Editing a minibinder against a Bacillaceae cupin

The target is a cupin from Bacillaceae, with this sequence: MEILLPTKGYPKRSIEEMESNWIVRQKQLTSQNGQPVRSFTLIGDTTGQFPGAEGFITDPHDFQLSKYCLAANAKTDFQKHDYVTALFSISGKWRVYWGNEFNEIDGELELDQWDLISIPEGVWYGYENIDCKEGWMFKIKENHEIEPK

The binder starts from this sequence: MKEIDIVLKVSEDASDDEILAKAIFAILKVAKEYGATEAVFELNGKEIPVKLYGFDKEPKPISIKIRIEKR

The two are predicted to dock like this:
Amino acid sequence: MEILLPTKGYPKRSIEEMESNWIVRQKQLTSQNGQPVRSFTLIGDTTGQFPGAEGFITDPHDFQLSKYCLAANAKTDFQKHDYVTALFSISGKWRVYWGNEFNEIDGELELDQWDLISIPEGVWYGYENIDCKEGWMFKIKENHEIEPK
Amino acid sequence: MKEIDIVLKVSEDASDDEILAKAIFAILKVAKEYGATEAVFELNGKEIPVKLYGFDKEPKPISIKIRIEKR
Repeated sequence: MEILLPTKGYPKRSIEEMESNWIVRQKQLTSQNGQPVRSFTLIGDTTGQFPGAEGFITDPHDFQLSKYCLAANAKTDFQKHDYVTALFSISGKWRVYWGNEFNEIDGELELDQWDLISIPEGVWYGYENIDCKEGWMFKIKENHEIEPK
Repeated sequence: MKEIDIVLKVSEDASDDEILAKAIFAILKVAKEYGATEAVFELNGKEIPVKLYGFDKEPKPISIKIRIEKR
């Protein structure tokens, strides 16, 4: 089976050049438990409707992609989206947990390096870097259908 | 076991992040369509197995193999 993948817009540059560009587009955040989180938008809003939501790659895609660096023991807020979210572990060890609107945890798993989890829309979830060092992940957000029929 | 082969074309100087992003996007599209629970891709000469969670409640062992072609 052949799959057509987008190849335009992703930088063909050295790691140093990419890091320089990412510093300009970096967001520094604080996790739910006060630990540092850095967010780098690679593919963001390509429609121009939301100023400042652009990623480094500006060609249209049917998903959004961010790279996150979470400090050791950083834990996200419990969150829910009306779109499918995928989490991909680049490094670190992650506890991913999900539940309901009353913060009752229904389940959890450990996401090891190179593992991928798909979280359905409408599911409350969070994740925590349970490693002793900072961890890297991709967060992939499936674009919501703009004009449903 | 069914195996799905995907060829990703990347530039000679593509970063590991670019290769990873393209591989993950390919895996996501195929896994969503076919309910795969495993994938393998090559990075820097090593085969990297990927476990896929949440894609199918009744998983079928469909293997996704990704080859990287640098041009």

Nothing here comes from experiment; the structures and the outcomes are all computed predictions.

What happens if we change alanine 26 to glutamate, at a spot on the binder's first helix that has no lasting contact with the target? The candidate comes out ahead in the prediction, and the edit is kept. Glu26 finds no regular partner either, though the binder settles differently on the target. The contacts do not explain the gain.

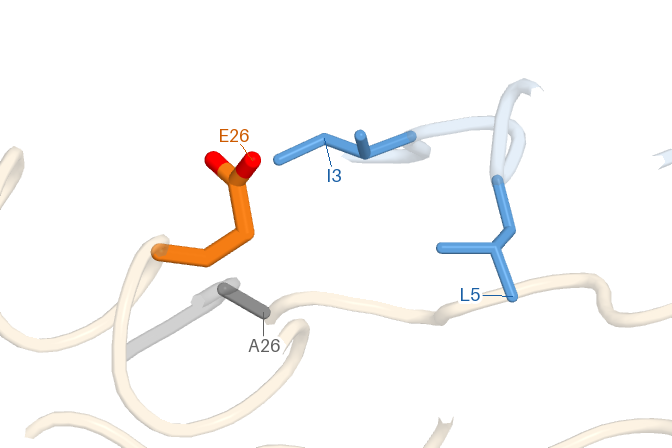
Alanine 26 to glutamate, with the old side chain in gray, the new one in orange, and target residues Ile3 and Leu5 in blue. Only one of the repeated predictions is pictured each time, with dashes for its possible hydrogen bonds; only those that persist from model to model count as bonds in the text.

Suppose we shorten that unpartnered side chain, taking glutamate 26 to aspartate? Predicted binding is weaker, so Glu26 stays. Asp26 rests against the target's Leu5, and holding a charge beside a hydrophobic side chain may cost more than the contact returns.

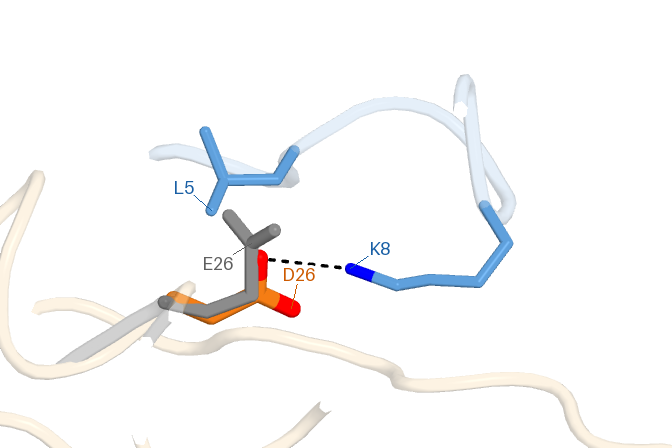
Glutamate 26 to aspartate near target Leu5 and Lys8, with the old binder overlaid on the new pose.

Further along the helix, Lys32 forms a salt bridge with the target's Glu142. What does lysine 32 to arginine do? It scores above the best design so far and is carried forward. Arg32 keeps the salt bridge and adds a hydrogen bond to target Ser118, probably because its broad guanidinium group can serve neighboring partners at once.

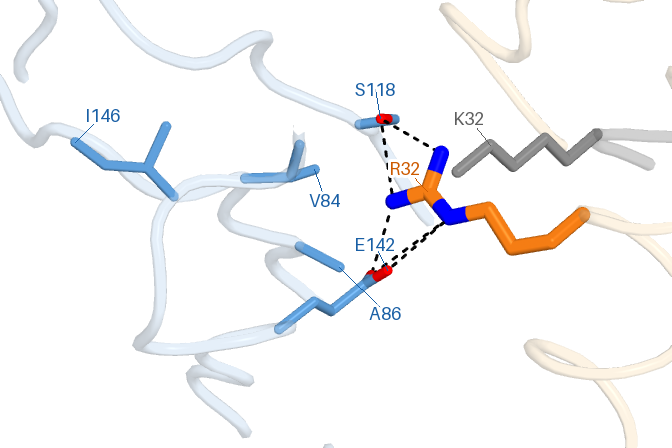
Lysine 32 to arginine, with target Val84, Ser118 and Glu142.

The binder's Asp16 makes a salt bridge with target Arg13. Does aspartate 16 to glutamate make a difference? The prediction hardly moves, and Asp16 is retained. The binder repositions and Glu16 has no consistent contact, which suggests that this salt bridge is dispensable or that the new placement makes up for it.

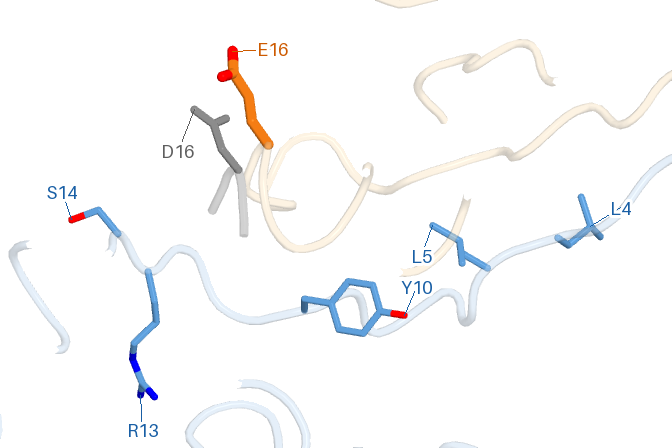
Aspartate 16 to glutamate, with target Tyr10, Arg13 and Ser14.

How about reversing a charge, glutamate 18 to lysine, where the helix lies against the target's Phe56 and Ile57? The predicted effect is negative, and the edit is dropped. In a shifted pose, Lys18 touches target Tyr10 and Ile57. A positive charge may be less welcome near the target loop that carries Lys12 and Arg13.

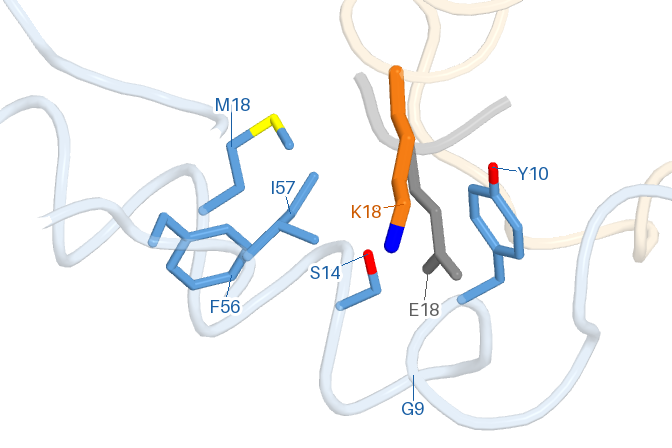
Glutamate 18 to lysine, with target Tyr10, Phe56 and Ile57.

The binder's Lys22 has no settled contact with the target. What follows from lysine 22 to tyrosine? Predicted binding is stronger, and Tyr22 joins Glu26 and Arg32 in the best design so far. The pose adjusts, and the ring meets target Ile57. An aromatic side chain plausibly covers this region better than a flexible, charged one, though the gain need not rest on that particular contact.

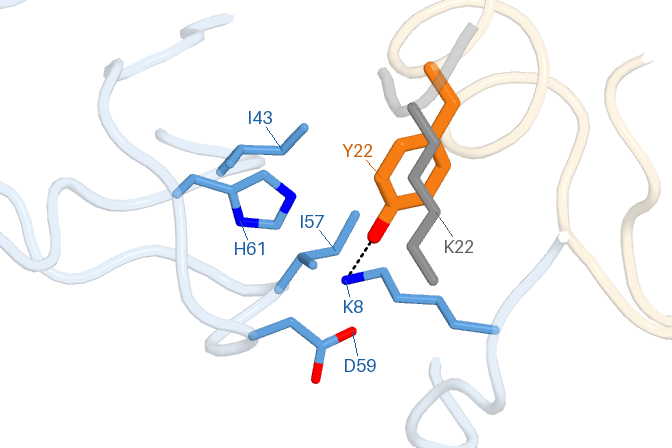
Lysine 22 to tyrosine, with target Ile43, Ile57 and His61.

On the binder's third strand, Lys51 lies against target Asp115, has a backbone hydrogen bond to it, and pairs backbone to backbone with target Leu116. How does lysine 51 to arginine fare? It comes out about level and is not adopted. Arg51 keeps the pairing and forms salt bridges with target Asp112 and Asp115, while binder Val50 reaches target Phe88. The backbone bond to Asp115 is gone, however, and the new bridges may only repay the cost of displacing water.

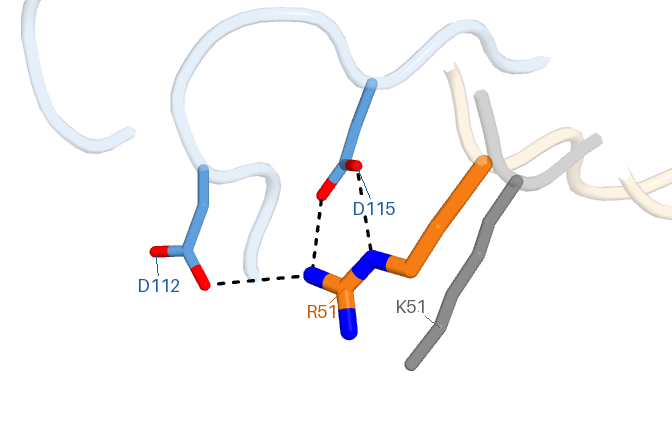
Lysine 51 to arginine, with target Asp112 and Asp115.

Now consider alanine 14 to glutamate, leucine 20 to phenylalanine, tyrosine 22 to phenylalanine and phenylalanine 25 to methionine together. Ala14 grazes target Tyr10, Leu20 sits among target Phe88, Ile90, Trp114 and Phe138, Tyr22 meets target Ile57, and Phe25 meets target Phe63. Where does this candidate land? It scores far below the best design so far and is set aside.

Phe20 retains only target Trp114. Glu14 brushes target Leu5, Phe22 contacts target Leu5, Tyr10 and His61, and Met25 contacts target Phe63 and Ile140. A rigid ring may fit poorly at position 20, or the ring at 25 may be missed, but no single edit can be blamed.

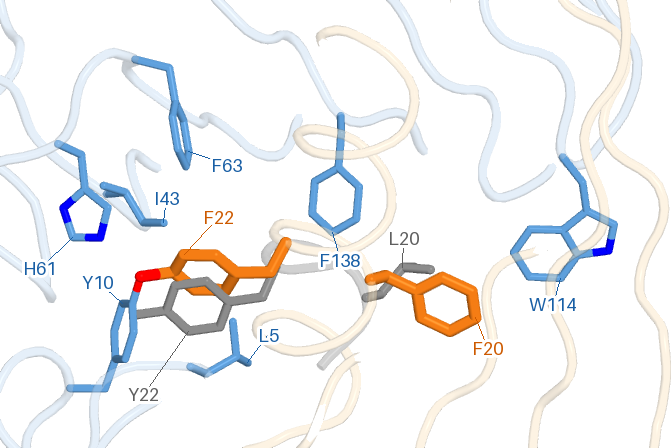
Tyrosine 22 to phenylalanine and leucine 20 to phenylalanine, with target Leu5, Tyr10, His61 and Trp114.

The binder's Leu28 nestles against target Ala86, Leu116 and Ile140. What would you expect from leucine 28 to asparagine? The candidate comes out behind in the prediction and is not taken up. Asn28 keeps Ala86 and hydrogen bonds to target Glu142, but leaves Leu116 and Ile140. Binder Arg32 also loses its bond to target Ser118, and binder Phe55 parts from Leu116. In this setting, the new polar bond apparently fails to cover those losses.

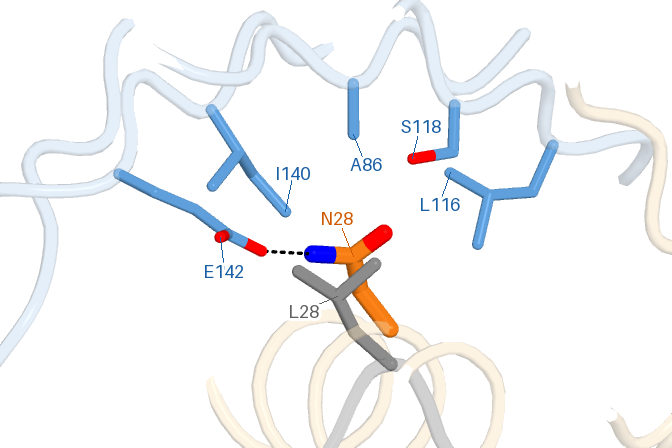
Leucine 28 to asparagine, with target Ala86, Leu116, Ile140 and Glu142.

And lysine 9 to arginine, on the binder's first strand, where the lysine only skims target Leu5 and Thr7? Predicted binding is essentially unchanged, so Lys9 remains. Arg9 leans on target Leu4, a contact that seems to add little.

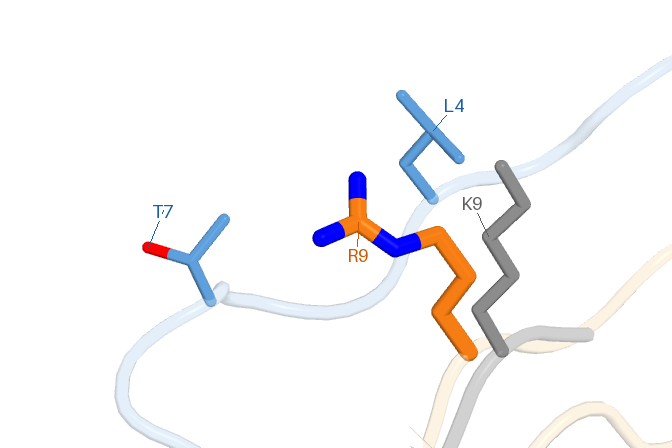
Lysine 9 to arginine, with target Leu4 and Thr7.

In the binder loop that follows, Asp13 makes glancing contact with target Tyr10. What comes of aspartate 13 to glutamate? The predicted effect is neutral, and the aspartate stays. Glu13 has no persistent partner, so there is probably little at stake for either side chain in this pose.

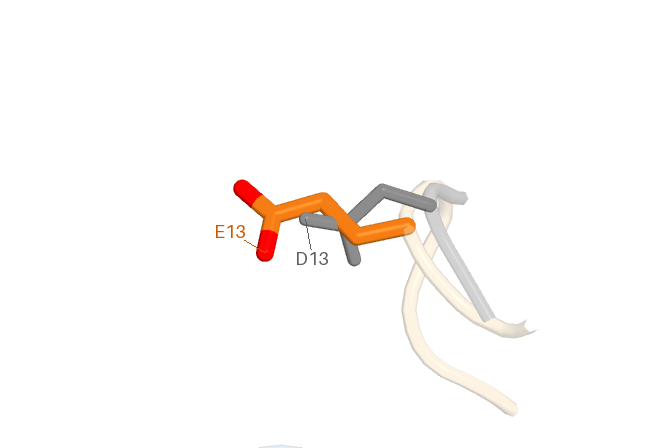
Aspartate 13 to glutamate, with the old binder overlaid on the new pose and no target residue near enough to draw.

Return to the binder's Leu20, among target Phe88, Ile90, Trp114 and Phe138. What if the only edit is leucine 20 to valine? The candidate roughly ties with the best design so far and does not replace it. Val20 holds Phe88 and Phe138 but gives up the others. Binder Asp17 and Val50 pick up target Phe138 and Phe88 respectively, while binder Tyr22 leaves target Ile57. Neighbors seem able to compensate for a smaller hydrophobic residue here.

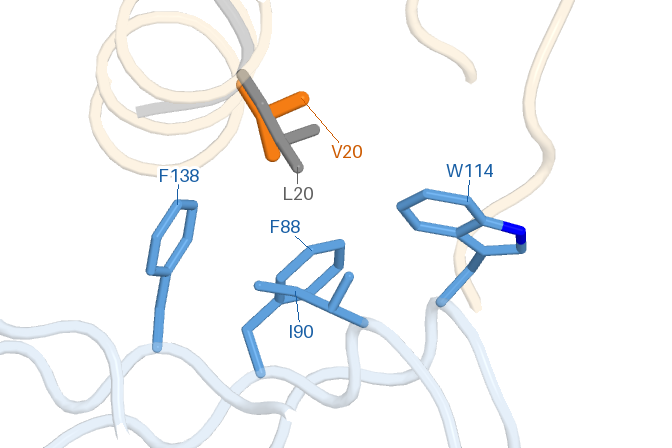
Leucine 20 to valine, with target Phe88, Ile90, Trp114 and Phe138.

Next come alanine 14 to serine, arginine 32 to alanine, glycine 54 to aspartate and phenylalanine 55 to tyrosine. Ala14 is just within reach of target Tyr10, Arg32 bonds with target Ser118 and Glu142, Gly54 grazes Ser118, and Phe55 rests on target Leu116 and Ser118. What is their joint effect? Predicted binding is much weaker, and none is kept.

Ser14 and Ala32 have no stable contacts, Asp54 still only grazes Ser118, and Tyr55 moves to target Trp98, Pro120 and Val123. Binder Lys51 also loses target Asp115. Removing the arginine's polar bonds is a likely contributor, although this candidate cannot separate it from the other edits.

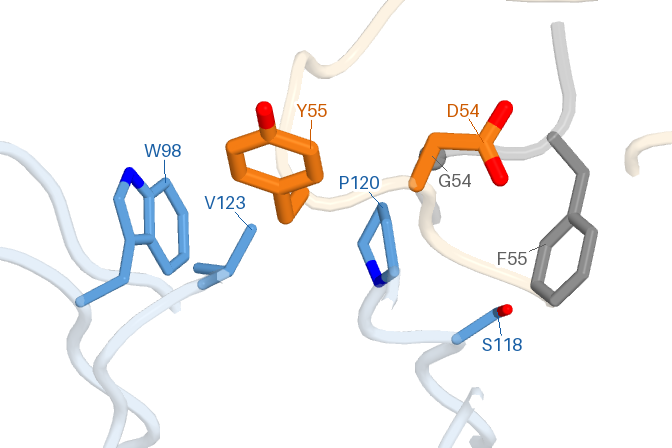
Phenylalanine 55 to tyrosine and glycine 54 to aspartate near target Trp98, Ser118, Pro120 and Val123, with the old binder overlaid on the new pose.

Ile48, on the binder's third strand, presses against target Trp114. What does isoleucine 48 to glycine bring? The predicted effect is strongly negative, so Ile48 stays. Gly48 scarcely reaches the tryptophan, and binder Leu20 loses it too. Removing the side chain probably uncovers that large ring, and glycine may also loosen the strand.

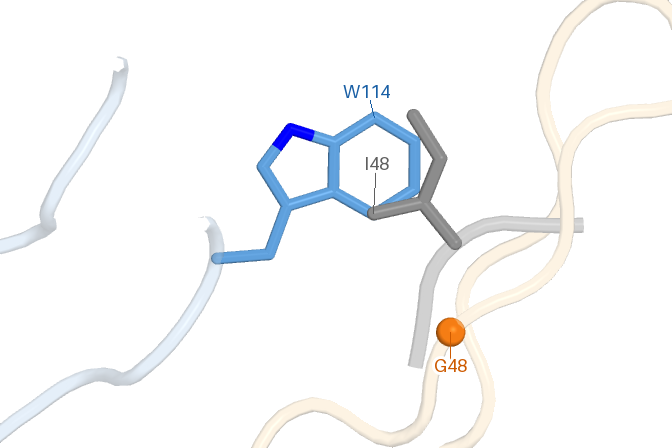
Isoleucine 48 to glycine beside target Trp114, with the old binder overlaid on the new pose.

Take valine 7 to threonine, aspartate 13 to glutamate, lysine 51 to tyrosine and tyrosine 53 to glutamate. Val7 lightly touches target Ile3 and Leu4, Asp13 brushes target Tyr10, and Lys51 engages target Asp115 and Leu116. Tyr53 lies across target Leu109, Leu111, Asp115 and Ile117, its backbone paired with target Leu116 and Ser118. How does this set do? It falls far behind in the prediction and is discarded.

The binder cannot be placed reliably, so there are no new contacts to read. A charge in place of the Tyr53 ring, on a mostly hydrophobic patch, is a reasonable suspect. Only the edit at 13 has been tried alone, however, and it is neutral.

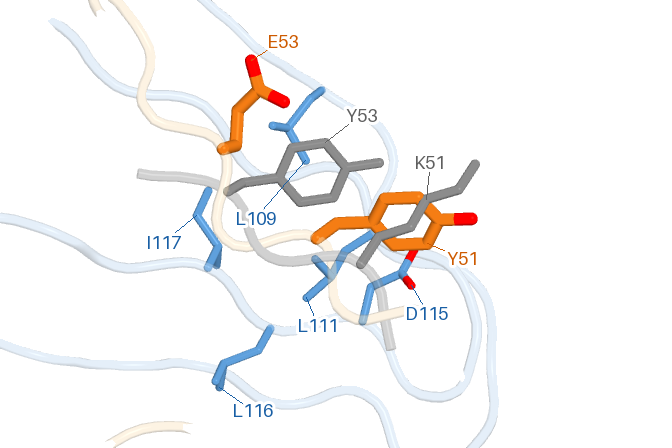
Lysine 51 to tyrosine and tyrosine 53 to glutamate, overlaid on the earlier design's pose, with target Leu109, Leu111, Asp115 and Ile117.

What about combining leucine 20 to methionine, alanine 21 to glycine, leucine 28 to asparagine and lysine 60 to glutamine? Beforehand, Leu20 contacts target Phe88, Ile90, Trp114 and Phe138, Ala21 contacts target Leu65 and Phe138, Leu28 contacts target Ala86, Leu116 and Ile140, and Lys60 has no regular partner. The candidate scores above the best design so far, and all four edits are kept.

The pose shifts, leaving Met20 on target Phe138, Gly21 in faint contact and Gln60 unengaged. Asn28 now touches target Ala86 and Leu116 and hydrogen bonds to both Ser118 and Glu142. Binder Asp17 and Ile24 gain target Phe138, and binder Glu18 forms a salt bridge with target Arg13. Meanwhile binder Tyr22 leaves target Ile57, and binder Arg32 and Lys51 lose their hydrogen bonds to target Ser118 and Asp115. Since Asn28 alone scores below leucine, the accompanying edits perhaps reseat the helix so that its amide is better satisfied, but the credit belongs to the set.

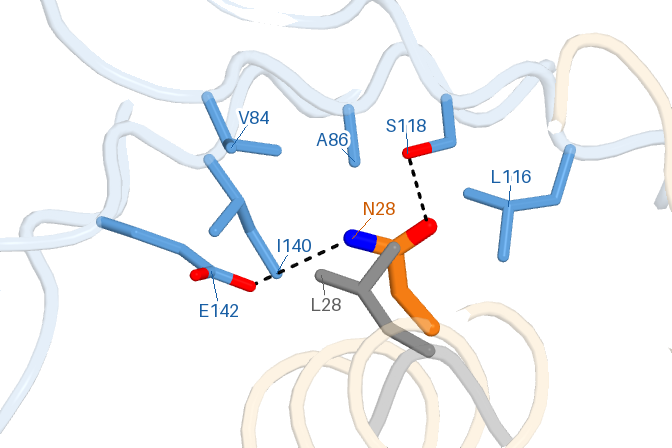
Leucine 28 to asparagine, with target Ala86, Leu116, Ser118 and Glu142.

This candidate is the best overall, far ahead of the start in the prediction and with a confidently modelled interface. Its sequence is: MKEIDIVLKVSEDASDDEIMGYAIFEINKVAREYGATEAVFELNGKEIPVKLYGFDKEPQPISIKIRIEKR

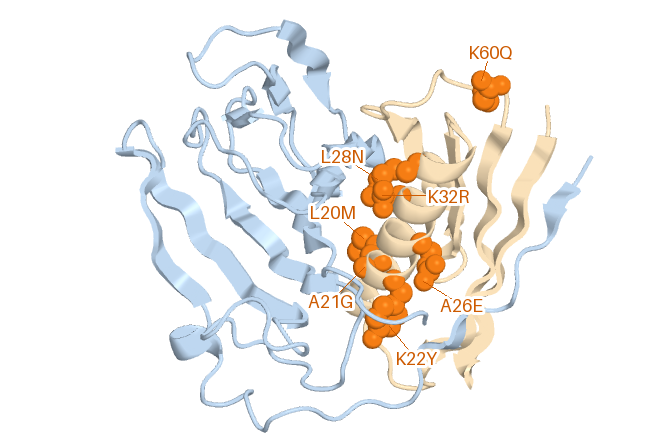
The whole final complex, with the target in pale blue, the binder in pale orange, and side chains that differ from the start as orange spheres.

So what does this target want from a binder? The predictions favor a strand whose positions 51 and 53 pair with the backbone of target Leu116 and Ser118, with an aromatic ring at 53 over target Leu109, Leu111 and Ile117, and a substantial hydrophobic side chain at 48 against target Trp114. Along the binder's helix they favor a nonaromatic hydrophobic residue at 20, tyrosine at 22, and arginine at 32 facing target Glu142, while Ile24 and Phe25 cover target Phe63, Phe88, Phe138 and Ile140. Position 28 suits leucine, with asparagine favored only alongside the edits that accompany its bonds to target Ser118 and Glu142.

The predictions disfavor glycine at binder position 48, lysine at 18 and aspartate at 26. Less certainly, because those edits come in groups, they argue against phenylalanine at 20, alanine at 32 and glutamate at 53. Swaps that preserve charge at 9, 13, 16 and 51 bring no predicted benefit, even when they add salt bridges.